Student: The target is the uncharacterized protein AF_1993 from Archaeoglobus fulgidus: NYYYEANYDKELVAYDEGVFNDRVHFTSELLGPGTYRIIAGGTGIVEDIEIIDRSGNVVAKHEDTTNLLYGSSNSFVVRVNYAPPNPGEEYEATIEIYRYVEK

The starting design is a 93-residue minibinder: SKVRITIKIEADSPEEAKKLLREILKFALELARKLGITVRYRIKIEDGTIEIEIFVEAEDPEVAREFAKKIEQLAREIADQMGVKVEITIEVE

Co-folded model of the target and the binder:
């Protein structure tokens, strides 16, 4: 169900991709207050999506989804942790972050 | 003190669910500003339901509890006015 998205414009604020064979993470720039869609993908394992506050503290950790709809009244950083599907195996990792802006 | 407020919205139409969600978030963000606290939220959308988890952390436990109570009161009041079903859970961590 994408009803929320039908009433808001989405702005892509971060995108990255790469090919890796070890554990890696993507870390966003500091994101301002608002509602975001965070989509982690690729052919590897997405271990979690972490939310980090301005002080560098991990304030939330999501291990149950790779498509997170999340927001905050303050600024935060998104960090996504990836692992190879098998030790040493080459894999692709992707991250897309959209900010919702009311029309 | 940490409090989690879970609101499950079950509405006949996506427009009704979105309207209630929007009102809840608007109020929560405004109240958070007035109280000088940070709120975070996760939204889950399934067929026919919207679930929002609101997380608040405040130094004073009374502030966190007051926030949660006011959010619950508002959500129930608007849901009743709209004829929309809600289930609300408040957890103190």

Where do they meet?

Tutor: The binder's second strand pairs with a target strand, with backbone hydrogen bonds from binder Val39, Tyr41 and Ile43 to target Ser73, Gly71 and Leu69. Binder Arg42 forms a salt bridge with target Asp64, while the binder's first helix meets a target helix bearing Tyr3, Tyr4 and Asn7. All structures and binding changes here are computational predictions, not measurements.

Student: What happens with Y41G and I43W?

Tutor: Predicted binding is greatly reduced. In the starting design, binder Tyr41 hydrogen-bonds to target Thr35, and Ile43 rests against target Leu69. This candidate has no reliable placement. Glycine may loosen the strand and tryptophan may crowd it, but their effects cannot be separated. The starting design remains the template.

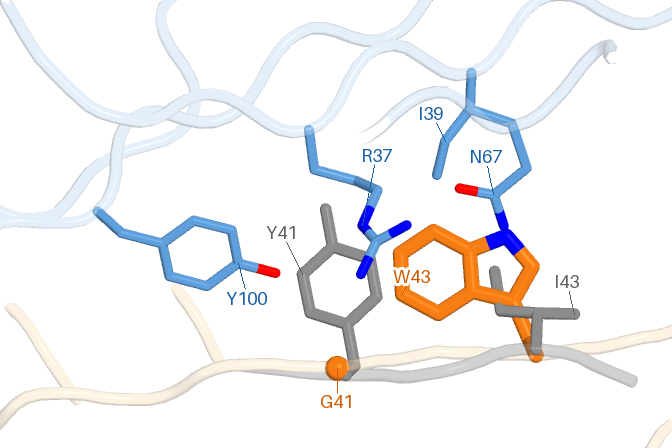
Y41G and I43W near target Arg37, Ile39, Asn67 and Tyr100, with the old binder overlaid on the new pose, old side chains gray, new ones orange and target residues blue. Each close-up shows one of several predicted models, with close polar atoms joined by dashes; some don't hold up in repeat predictions, and the text doesn't count them.

Student: And R22E with E53R?

Tutor: The modelled interface improves slightly, making this the template. On the binder's first helix, Arg22 only grazes the target, whereas Glu22 lies against target Tyr8 and hydrogen-bonds to it, plausibly because a carboxylate suits a tyrosine hydroxyl. Position 53, on the third strand, has no lasting contact either way.

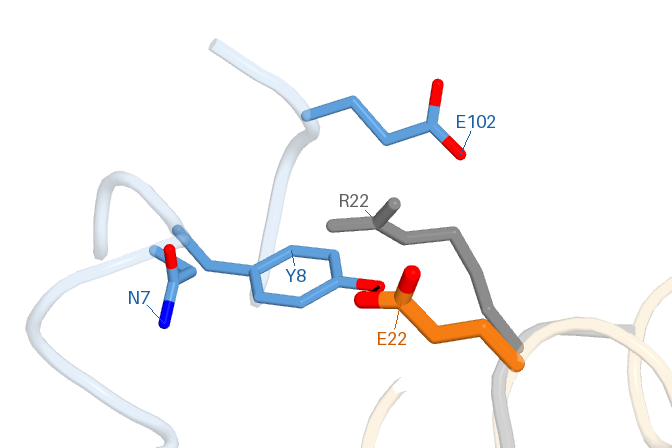
R22E beside target Asn7, Tyr8 and Glu102.

Student: What about R53E with V56I?

Tutor: These are expected to enhance affinity slightly, and both carry forward. Neither third-strand position engages the target before or after. Elsewhere, binder Thr38 meets target Asn74, while Glu22 loses its packing against target Tyr8. The contacts don't clearly explain the gain.

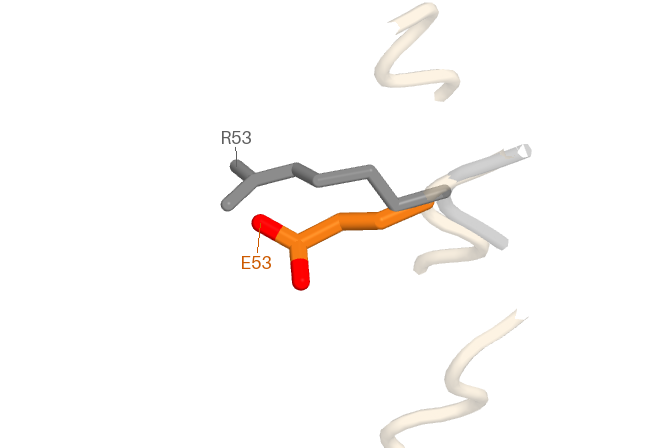
R53E, with no target residue near enough to draw.

Student: How do E15L and I56V fare?

Tutor: Predicted binding is essentially unchanged, so the template stays. Leu15, on the first helix, reaches target Tyr3, which Glu15 does not, but binder Thr38 loses target Asn74. Position 56 remains out of contact. An added hydrophobic contact need not bring a net gain.

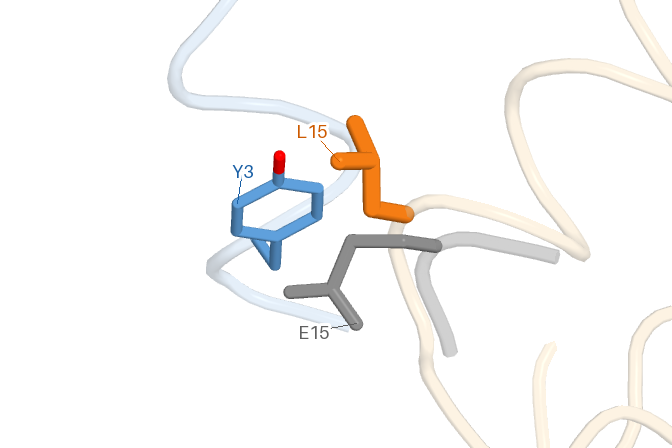
E15L beside target Tyr3.

Student: And L25M with I56V?

Tutor: The modelled interface deteriorates. Leu25, on the first helix, just brushes target Tyr4. Met25 finds no steady partner, and binder Leu29 loses target Ser73. Branched leucine may seat this helix better than flexible methionine.

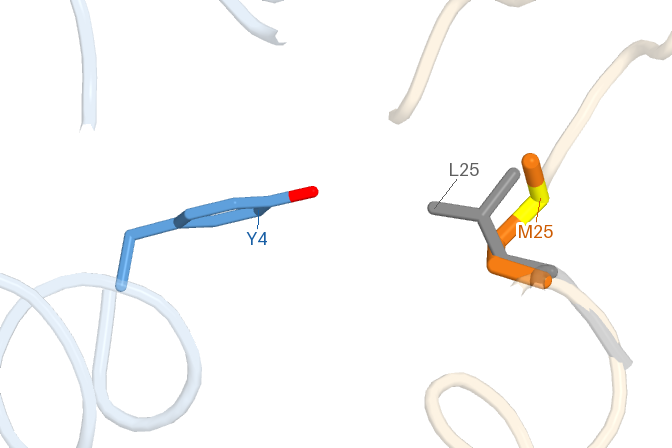
L25M near target Tyr4.

Student: What do L29M and I56V do?

Tutor: This candidate is predicted to bind more weakly. Further along that helix, Leu29 touches target Ser73, and Met29 reaches Ser72 as well. The broader contact leaves the decline unexplained.

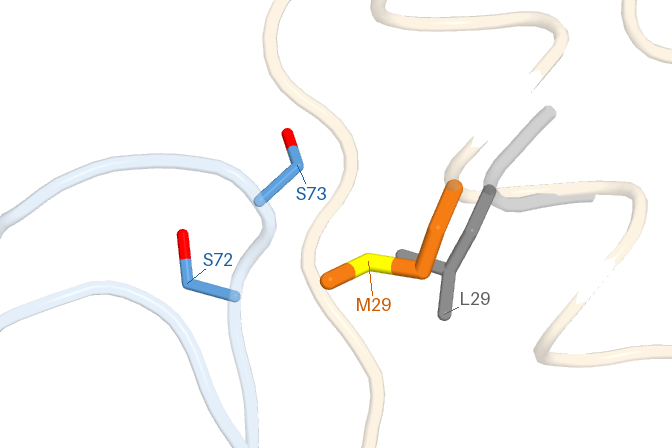
L29M beside target Ser72 and Ser73.

Student: How about R40L with I56V?

Tutor: That pair is expected to reduce affinity. In the template, Arg40 on the second strand lies against target Val59 and Tyr70, hydrogen-bonding to Tyr70 and the Val59 backbone. Leu40 keeps the packing and adds target Ser72, but its side chain cannot form hydrogen bonds, which may be the cost.

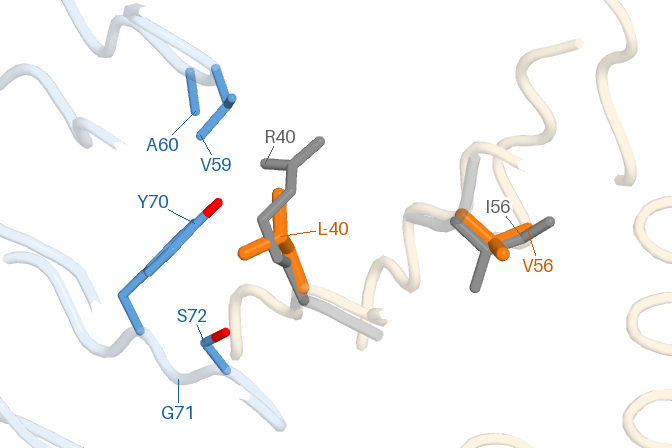
R40L and I56V, with target Val59, Tyr70 and Ser72.

Student: And K18M with I56V?

Tutor: Predicted binding is improved, and this becomes the template. On the first helix, Lys18 contacts target Tyr3 and Asn7, whereas Met18 settles against Tyr3 and Tyr4. An uncharged, hydrophobic side chain probably suits those rings better. Val56 makes no contact and also appears in candidates that fail to improve, so Met18 is the likelier cause.

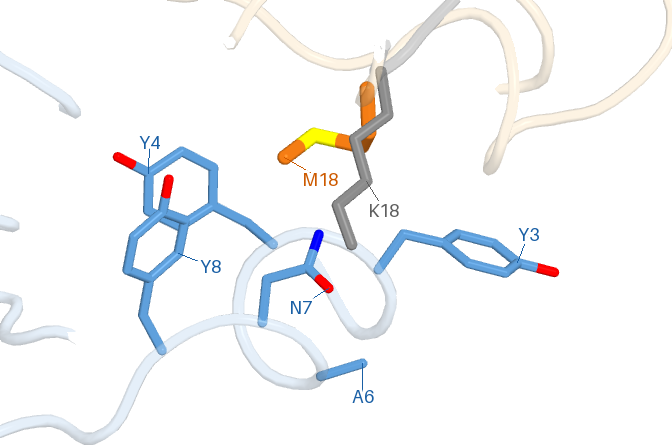
K18M among target Tyr3, Tyr4, Asn7 and Tyr8.

Student: What comes of M18F and I50F?

Tutor: The candidate is predicted to bind slightly more tightly and takes over as template. Phe18 keeps target Tyr3 and Tyr4 and adds Asn7. On the third strand, Phe50 reaches target Tyr3, where Ile50 has no steady contact. Clustering aromatic rings may help, though neither change can be credited alone.

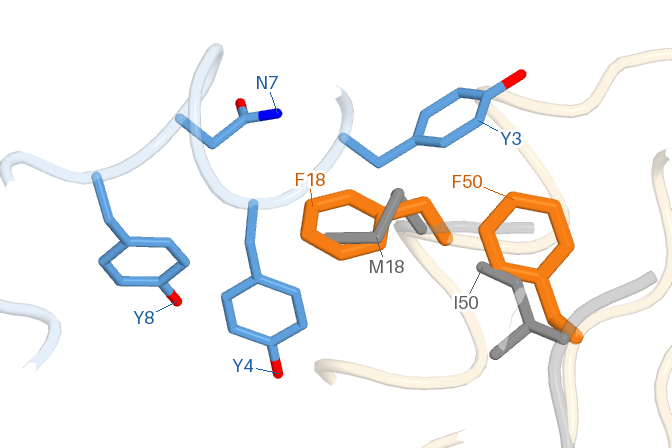
M18F and I50F around target Tyr3, Tyr4, Asn7 and Tyr8.

Student: What about F18K, F50I and E53W?

Tutor: Predicted binding is reduced. Lys18 trades the contacts with target Tyr3, Tyr4 and Asn7 for a salt bridge to Glu5. Ile50 loses target Tyr3, and Trp53, like Glu53, stays off the interface. Binder Glu22 also loses its hydrogen bond to target Tyr8. The salt bridge apparently cannot repay these losses.

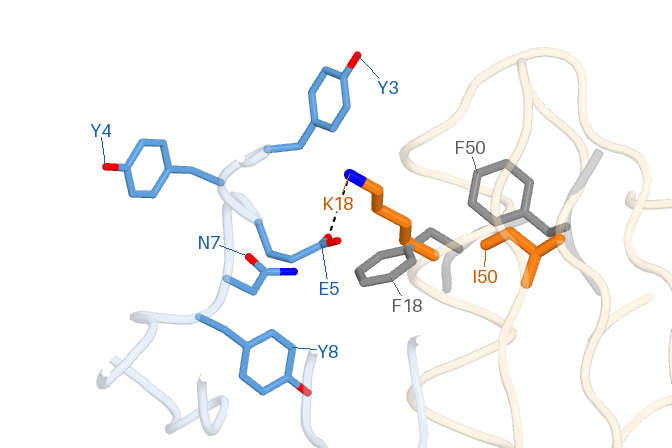
F18K and F50I near target Tyr3, Tyr4, Glu5 and Asn7.

Student: And F18K, F50I and F55Y?

Tutor: The modelled interface deteriorates sharply. Lys18 keeps target Tyr3 and Asn7 but loses Tyr4, while Ile50 still touches Tyr3. On the third strand, Tyr55 skims target His62, where Phe55 has no stable contact. Hydrogen bonds from binder Val39 to target Ser72 and binder Tyr41 to target Gly34 disappear, so the strand may sit less well, though the size of the drop is hard to explain.

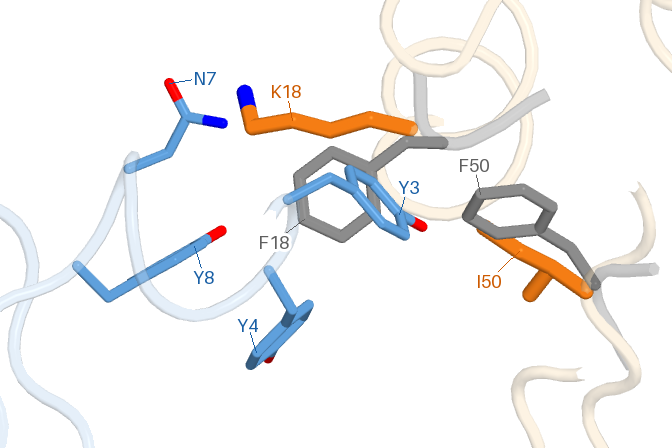
F18K and F50I beside target Tyr3, Tyr4, Asn7 and Tyr8.

Student: Suppose F18K and F50I come with I54L?

Tutor: Together they are expected to reduce affinity. Lys18 gains a backbone hydrogen bond with target Tyr3 but loses Tyr4, and Ile50 retains Tyr3. Position 54, on the third strand, is out of contact with either side chain. Removing the phenylalanines may account for the decline.

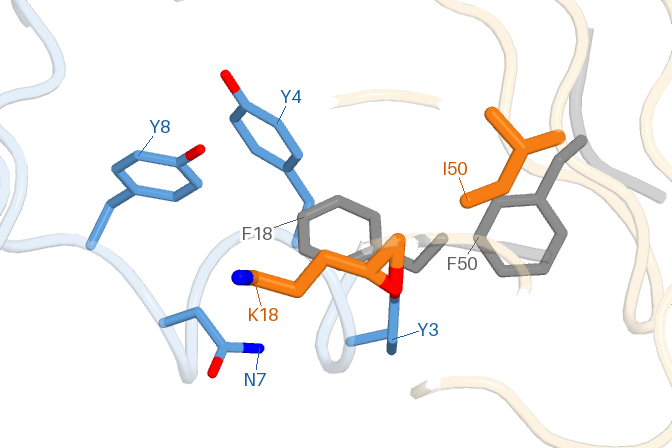
F18K and F50I facing target Tyr3, Tyr4, Asn7 and Tyr8.

Student: How do F18K, L29Y and F50I fare?

Tutor: This candidate is predicted to bind more weakly. Tyr29 keeps leucine's contact with target Ser73 and adds hydrogen bonds to the backbones of Gly34 and Ser72. However, Lys18 and Ile50 both leave target Tyr3, and binder Glu22 approaches the like-charged target Glu102. Those costs may outweigh the new bonds.

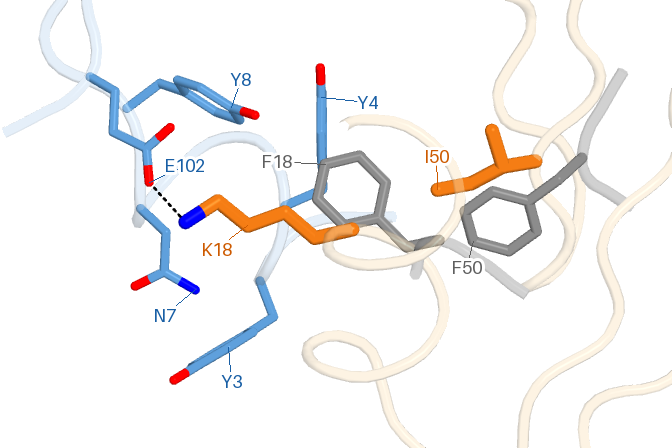
F18K and F50I, with target Tyr3, Tyr4, Tyr8 and Glu102.

Student: And F18K, T38R and F50I?

Tutor: Predicted binding is greatly reduced. In the loop before the second strand, Thr38 hydrogen-bonds to target Asn74, whereas Arg38 only leans against it. Lys18 hydrogen-bonds to target Asn7 but loses Tyr4, and Ile50 keeps Tyr3. The bonds to target Ser72 and Gly34 also vanish. Bulky arginine may unsettle the strand's entrance, adding to the loss of the phenylalanines.

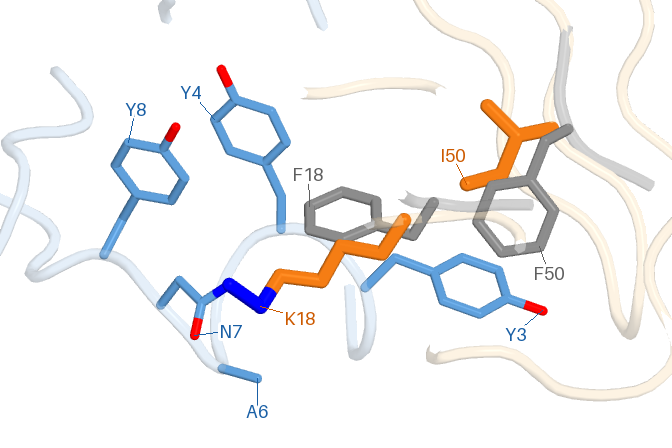
F18K and F50I near target Tyr3, Tyr4, Ala6 and Asn7.

Student: Which design is best overall?

Tutor: The template carrying K18F, R22E and I50F relative to the start is predicted to bind far more tightly than the starting design, with a confidently modelled interface: SKVRITIKIEADSPEEAFKLLEEILKFALELARKLGITVRYRIKIEDGTFEIEIFVEAEDPEVAREFAKKIEQLAREIADQMGVKVEITIEVE

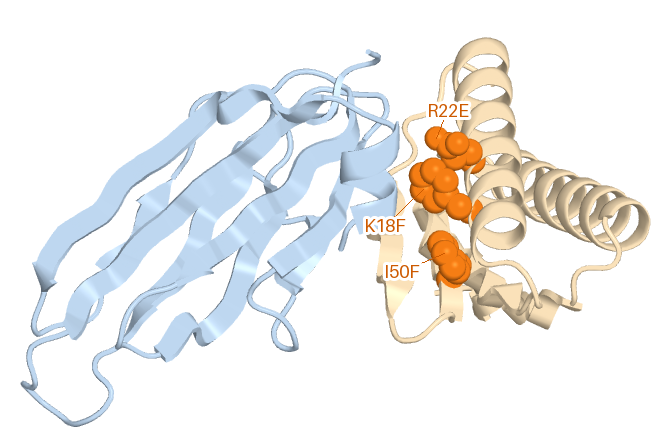
The final complex, with the target pale blue, the binder pale orange and side chains that differ from the start as orange spheres.

Student: So what does this target want from a binder?

Tutor: The predictions favor a strand paired with target Leu69, Gly71 and Ser73, keeping binder Tyr41 and Ile43. Around it, they favor polar partners: binder Thr38 for target Asn74, Arg40 for target Val59's backbone and Tyr70, and Arg42 for target Asp64. At the target helix, they favor hydrophobic side chains against Tyr3 and Tyr4, with phenylalanines at binder positions 18 and 50 doing best, and a hydrogen-bond acceptor at 22 for target Tyr8.

They disfavor Gly41 combined with Trp43, lysine at 18, leucine at 40 and methionine at 25 or 29. Binder Arg38 and Tyr55 also look risky. Every candidate combines changes, so each single-position preference remains an inference.